# Side-chain substitutions in a minibinder against a Lichtheimia GSKIP domain-containing protein

Target, a GSKIP domain-containing protein from Lichtheimia: MRKCSLDEELDAATREYDYGIVPGSCTVFVRDTANNVGRLDLTLLEDVLVVIDLTDQGYMVTSCSALSNAGLALATASKAQSHLNKPFETLESLLMAISPLFCQRFQEVLLSKLLQDPNTNKNSEEDVHQWVQPS

Starting minibinder, 66 residues: PPSKKEFIAAFMSFVQILLFDPSITDEDIDEMKSFFKINFPEYFEEHEDLMDEHIERKQRARRRRQ

Backbone model:
């Protein structure tokens, strides 16, 4: 039984999603435990800066800004804009809703973990013999 | 006979449900774990820790809200 305080949830958020955002970009800058409010920013792989509030309602984007004029950045900023102040249960689901590149990276990482079966890694003869043996 | 492709498809669907279904209960999650244990026992045993990571993220969010 692990207590999940605001601080623990914010700390986890700064580490758990580097695979799908600009690495190291998730920074917590409000830790208001008295009101159970956190605020963080991060940069999406599409080059969009988002400010995210964590409250009793969940995670929500409160601000977004494209950091370049690239079409993908502008489209993604527009998508994040359409979800402003919409609460999500988890940061993961929020990022899935606004960032196509996060969705792609999430799927790639998950598939990589599922396909990296020790018995199928690089067709080791022992591993191949163990589960693809015809007899 | 269960295939790895079928397991992966089911696992990806399970993760999607965890992410986007606000009505899923802890009992529903336990039933879905049982489905994997029954239908894909070797793959379930191999990947149970990964499955539990995704479940914990959902449950952690729920505990803080409660």
């Amino acid at each position: 039984m692990r207590k999940c305080s605001l601080d623990e949830e914010l700390d986890a958020a700064t580490r758990e999603y580097d695979y799908g955002i600009v690495p190291g970009s998730c920074t917590v800058f409000v830790r208001d435990t008295a009101n159970n409010v956190g605020r963080l920013d991060l940069t999406l792989l599409e080059d969009v800066l988002v400010v995210i509030d964590l409250t009793d309602q969940g995670y929500m984007v409160t601000s977004c800004s494209a950091l370049s004029n690239a079409g993908l950045a502008l489209a993604t900023a527009s998508k994040a804009q359409s979800h402003l102040n919409k609460p999500f249960e988890t940061l993961e689901s929020l990022l899935m809703a606004i960032s196509p590149l996060f969705c792609q990276r999430f799927q790639e990482v998950l598939l990589s973990k599922l396909l990296q079966d020790p018995n199928t890694n690089k067709n080791s003869e022992e591993d191949v013999h163990q589960w693809v043996q015809p007899s | 006979p269960p295939s790895k492709k079928e397991f992966i498809a089911a696992f990806m669907s399970f993760v999607q449900i965890l992410l986007f279904d606000p009505s899923i209960t802890d009992e529903d999650i336990d039933e879905m774990k049982s489905f994997f244990k029954i239908n894909f026992p070797e793959y379930f045993e191999e990947h149970e820790d990964l499955m539990d990571e995704h479940i914990e993220r959902k449950q952690r969010a729920r505990r803080r809200r409660q």

The site had a hydrophobic side and an acidic side. Helix 1 of the binder lay against target M96, F106, L110, L114 and L115. Helix 3 shared part of that surface, then brought arginines and a lysine to target E9, E89 and E92. All structures and changes in binding described here were computed, and none was measured. Each variant was built on the best design so far, called the incumbent, and compared with it.

## Around target L114 and the adjoining segment

The first variant combined K4Y in helix 1 with H54M in helix 3, and the modelled interaction got weaker. Y4 preserved the lysine's hydrogen bond to the backbone of target L114 and its contact with L115, and also reached T120. Binder H54 had rested on target F106, whereas M54 only grazed L110, and binder L19 lost contact with target S93 and M96. Looser packing was a plausible cause, although neither substitution was tested alone.

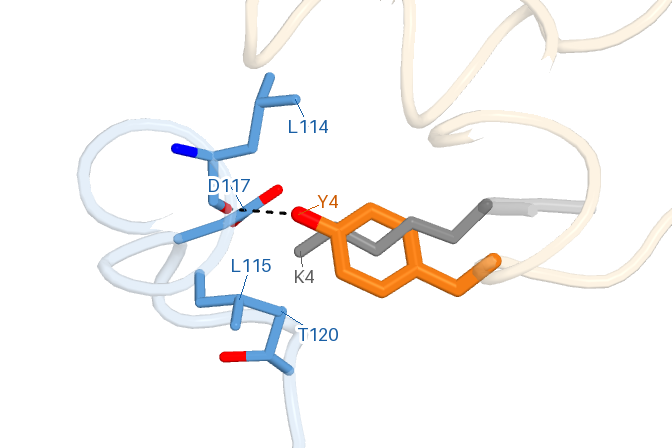
K4Y beside target L114, L115, D117 and T120, with the old side chain in gray, the new one in orange and target residues in blue. Dashes in these pictures mark polar contacts in a single prediction; the text counts only contacts that most of the models share.

E46L, in helix 3, left predicted binding about the same. The glutamate had touched target P118 while lying near the like charge of D117. Leucine removed that pairing and kept the proline contact, so the apparent repulsion may have cost little. The starting design remained the incumbent.

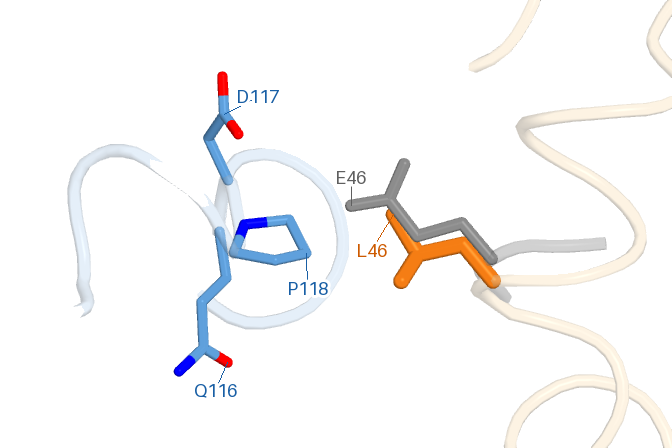
E46L with target Q116, D117 and P118.

## Helix 1 and its surroundings

L19R in helix 1, together with E53Y in helix 3, was expected to hurt binding greatly. Binder L19 had nestled among target E92, S93, M96 and F106. Arginine formed a salt bridge with E92 and still touched M96, but gave up S93 and F106. Position 53 made no lasting target contact with either side chain. A charge in a partly hydrophobic recess was the likelier problem, though the pairing left this unproven.

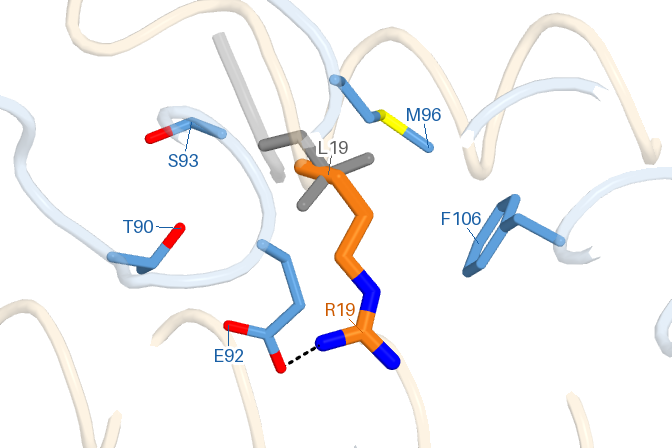
L19R among target T90, E92, S93, M96 and F106.

Shortening a helix 1 side chain with I8V made no appreciable difference to the modelled interaction, and the substitution was not kept. Isoleucine had touched target L114 and L115, while valine reached only L114. The contact with L115 therefore appeared dispensable.

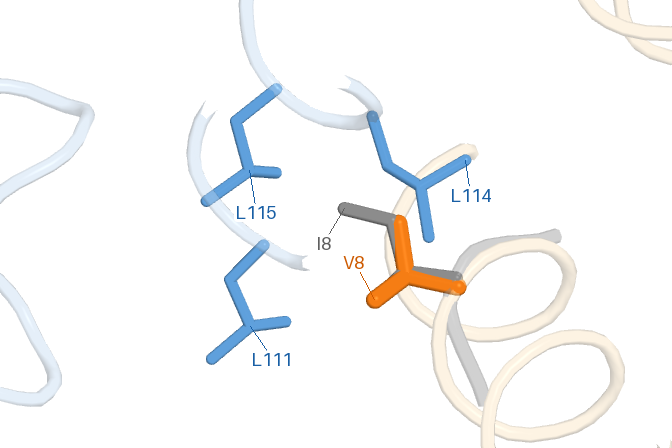
I8V facing target L111, L114 and L115.

With L19I the modelled interaction got stronger, and this variant became the incumbent. Isoleucine met the same target residues as leucine, E92, S93, M96 and F106, so the contacts alone did not explain the gain. The two side chains are equal in size and similarly hydrophobic, but isoleucine branches nearer the backbone, which may have fitted the recess better.

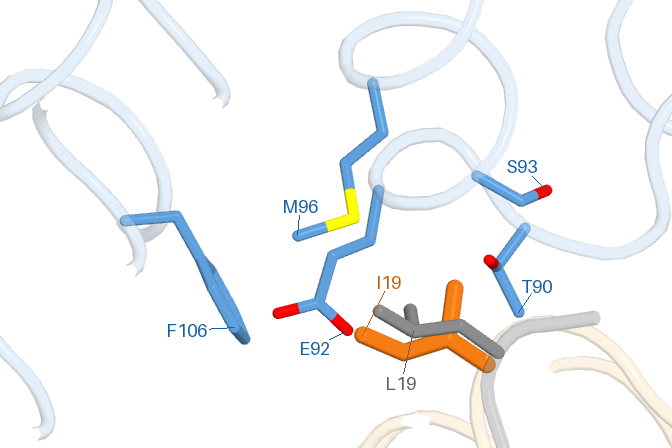
L19I among target T90, E92, S93, M96 and F106.

At the next position, F20M was predicted to be neutral, and F20 stayed. Both side chains lay against target S93 and M96. A flexible hydrophobic chain apparently covered this surface about as well as an aromatic ring.

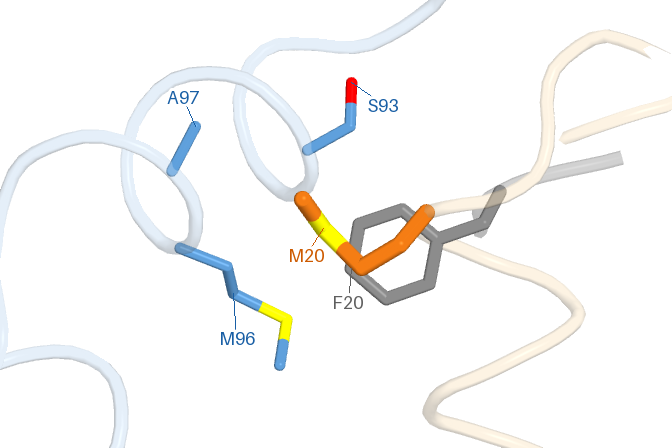
F20M beside target S93, M96 and A97.

M12F, midway along helix 1, was expected to help binding and joined L19I in the incumbent. Methionine had contacted only target L110 in the preceding model, whereas phenylalanine also lay against Q107. The broad, rigid ring probably covered more of the target helix without bringing any polar group that needed a partner.

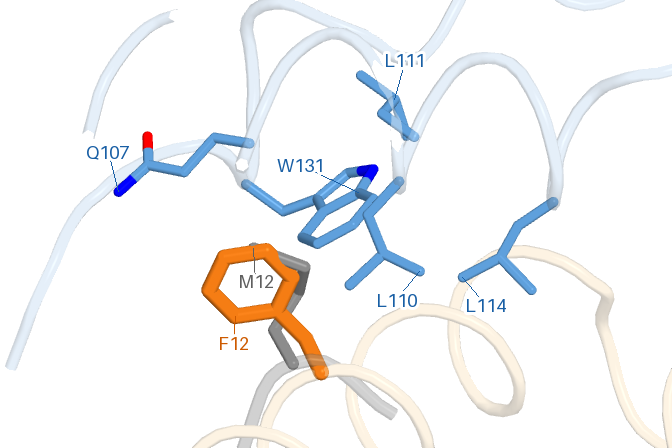
M12F with target Q107, L110, L111, L114 and W131.

## Helix 3 and the flanks of helix 1

E53Q left the modelled interaction essentially unchanged and was set aside. Binder E53 had only brushed target K113, and glutamine made no persistent contact. Although glutamate and lysine can form a salt bridge, this pair seemed too loosely associated to matter.

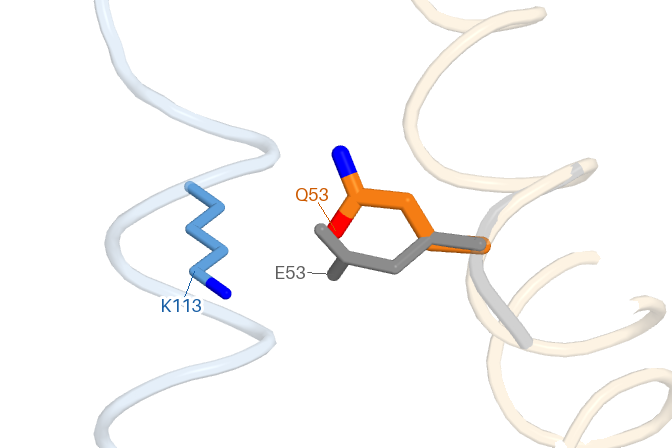
E53Q near target K113.

When I8Y in helix 1 was combined with R60Q in helix 3, the modelled interaction got much weaker. Tyrosine touched the same target residues as isoleucine had in the incumbent, L111, L114 and L115. Glutamine, however, lost the salt bridge from binder R60 to target E16. Binder H54 also parted from target F106, and binder R64 from target N36 and L54. Either the bulkier ring or the missing charge could have unsettled the fit.

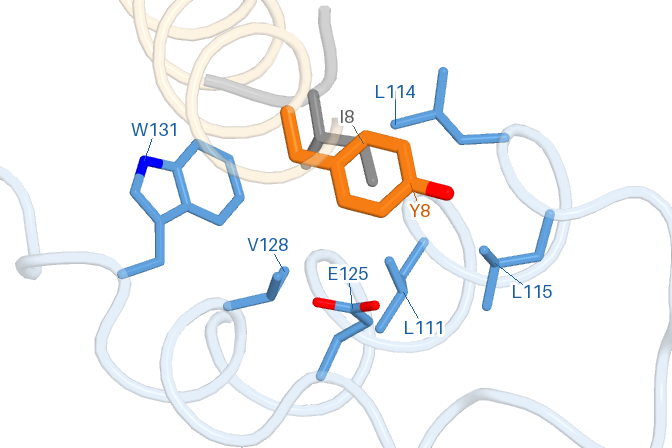
I8Y with target L111, L114, L115, E125, V128 and W131.

The charge reversal R60E, made alone, was expected to hurt binding. The salt bridge to target E16 disappeared, and glutamate made only glancing contact with target C4. Binder H54 again left target F106, while binder R64 lost its hydrogen bonds to target N36 and the T55 backbone. An acidic side chain was presumably ill suited to this acidic surface, and R60 was retained.

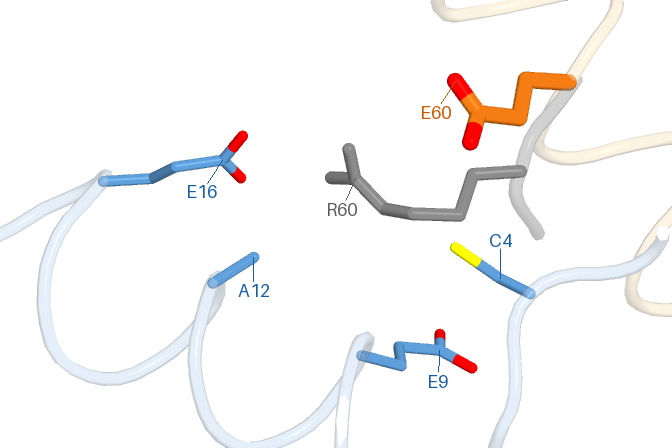
R60E near target C4, E9, A12 and E16.

K4L, at the start of helix 1, neither strengthened nor weakened predicted binding appreciably, so K4 stayed. The lysine's hydrogen bond to the backbone of target L114 was lost, and leucine scarcely reached L115. That bond seemed to be worth little, perhaps because water competes well for polar groups at the edge of an interface.

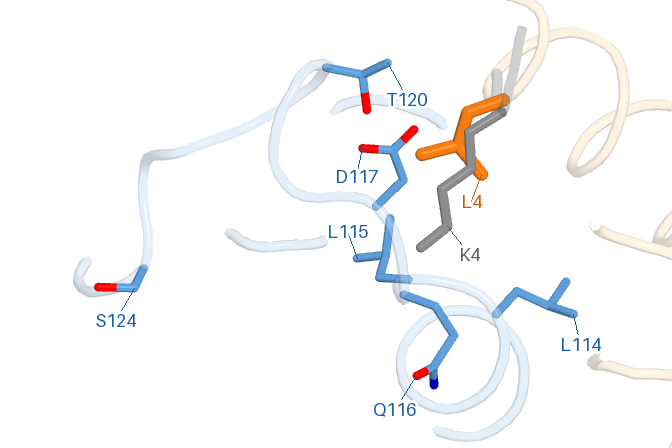
K4L beside target L114, L115, Q116, D117, T120 and S124.

Pairing F11D in helix 1 with A61L in helix 3 made the modelled interaction far weaker. Binder F11 had covered target L110 and L114, but aspartate touched only L114. At position 61, alanine's contact with target E89 gave way to a leucine contact with G58. Setting a carboxylate against leucines was probably costly, since they cannot replace the water it sheds. The added bulk at position 61 may also have contributed.

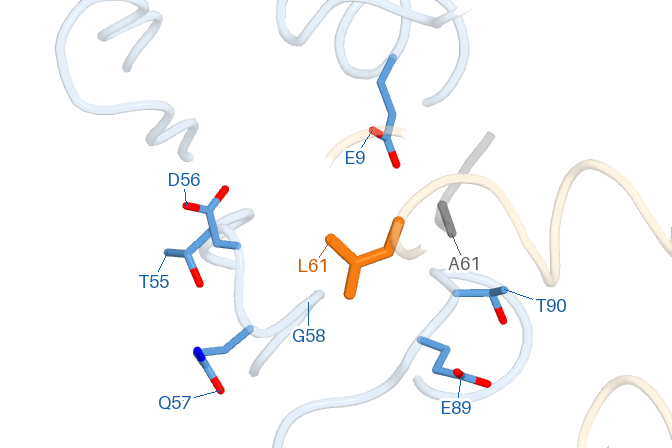
A61L with target E9, T55, D56, Q57, G58, E89 and T90.

## The polar surface around target E89 and E16

P22E, in the loop after helix 1, and E46Q, in helix 3, were together expected to help binding, and both entered the incumbent. Proline had hardly touched target E89. Glutamate lay against it and hydrogen-bonded to its backbone, despite their like charges. Binder E46 had skimmed target Q116 and P118, and glutamine made no steady contact. The new hydrogen bond offered one explanation and the removal of a charge at position 46 another, but the two substitutions were not separated.

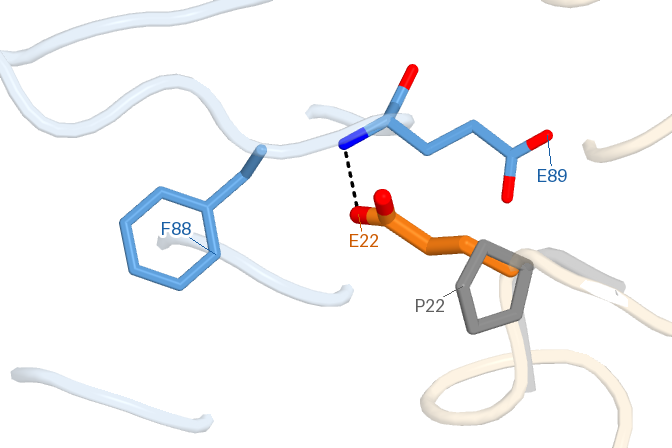
P22E beside target F88 and E89.

K58F, in helix 3, was predicted to weaken binding sharply and was not adopted. Lysine had formed a salt bridge with target E89, which phenylalanine only grazed, and binder E22 lost its hydrogen bond to the E89 backbone. The lysine may have served both to bind E89 and to offset the repulsion between the two glutamates. A neutral ring could do neither.

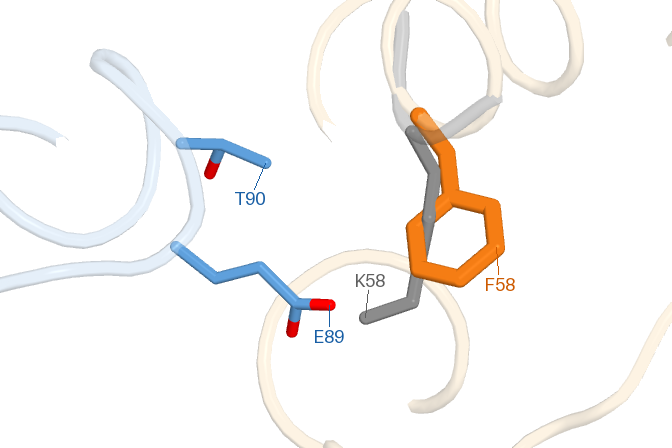
K58F near target E89 and T90.

With R60K the modelled interaction got weaker, even though the charge was conserved. Arginine had lain against target E8 and formed a salt bridge with E16, whereas lysine settled on target C4. Binder R57 picked up a bridge to E16, but binder R64 lost its bridge to target D56, and binder E22 its backbone hydrogen bond. Taken with R60E, this suggested a need for arginine's reach and broad guanidinium group as well as its charge.

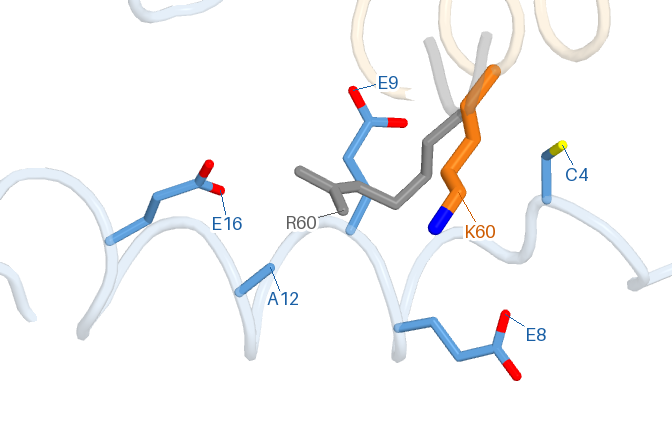
R60K near target C4, E8, E9, A12 and E16.

## The leucines of the target helix

F12Y, which added a hydroxyl to the ring in helix 1, was expected to hurt binding. In the incumbent, binder F12 had by now come to rest on target Q107, L110, L111 and L114, and tyrosine retained only Q107. The hydroxyl may have been too polar or too bulky to lie among the leucines, displacing the ring. F12 was kept.

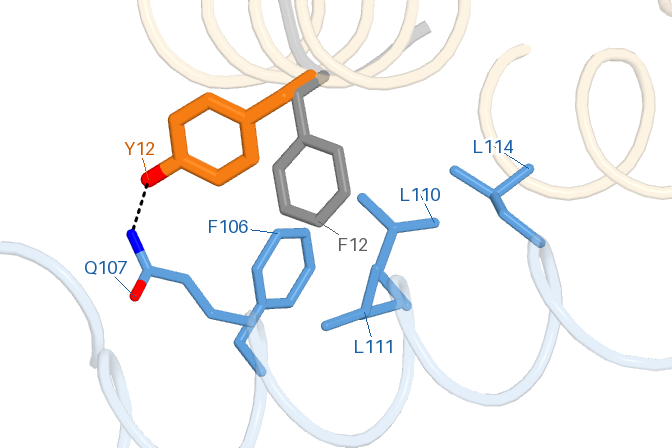
F12Y with target F106, Q107, L110, L111 and L114.

I8K and F11N, made together in helix 1, left the modelled interaction much weaker. Binder I8 had covered target L111 and L114, and binder F11 had covered L110 and L114. The variant could not be placed on the target with confidence, so no new contacts could be assigned. Replacing both hydrophobic side chains with polar ones probably removed much of the surface that matched the leucines, although the share of each was unknown.

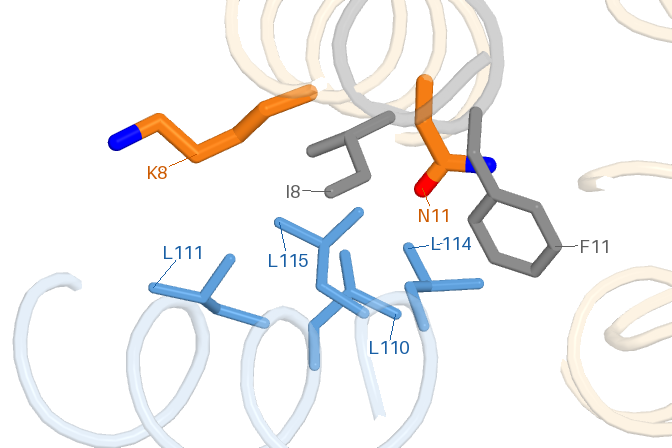
I8K and F11N facing target L110, L111, L114 and L115.

## The assembled interface

The best design overall carried M12F, L19I, P22E and E46Q. Its interface was modelled with confidence, and its predicted binding was far stronger than that of the starting design.

Final minibinder: PPSKKEFIAAFFSFVQILIFDESITDEDIDEMKSFFKINFPEYFEQHEDLMDEHIERKQRARRRRQ

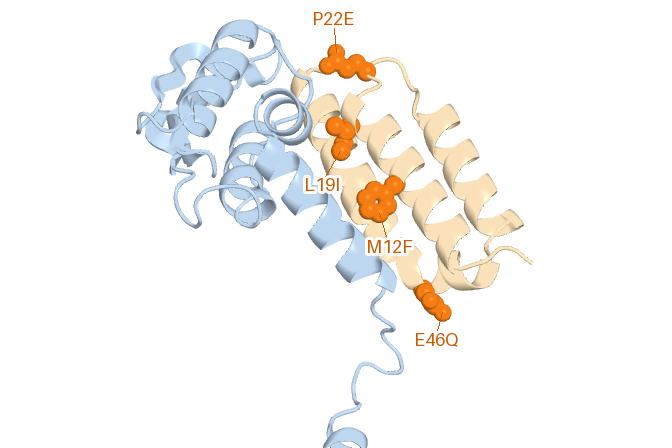
The final complex, with the target in pale blue, the binder in pale orange and the side chains that differ from the start as orange spheres.

The predictions favored an unbroken hydrophobic face on helix 1. Binder I8, F11, F12 and V15 covered target F106, L110, L111 and L114, with H47, L50 and H54 alongside. Phenylalanine was preferred to methionine or tyrosine at position 12, and isoleucine to leucine at position 19, next to target M96 and F106. Valine at position 8 and methionine at position 20 were tolerated, as were the single substitutions at the peripheral positions 4, 46 and 53.

Across the acidic side, the predictions favored basic residues, particularly K58 against target E89 and arginine itself at position 60 against target E16. Binder R57, R62, R63, R64 and R65 supplied further salt bridges but were never varied. E22, with its bond to the E89 backbone, was favored in combination with Q46.

The predictions argued against a hydroxyl on the ring at position 12, a hydrophobic ring in place of K58, and replacing R60. They also argued against polar or charged side chains at positions 8, 11 and 19, though that evidence came only from paired substitutions.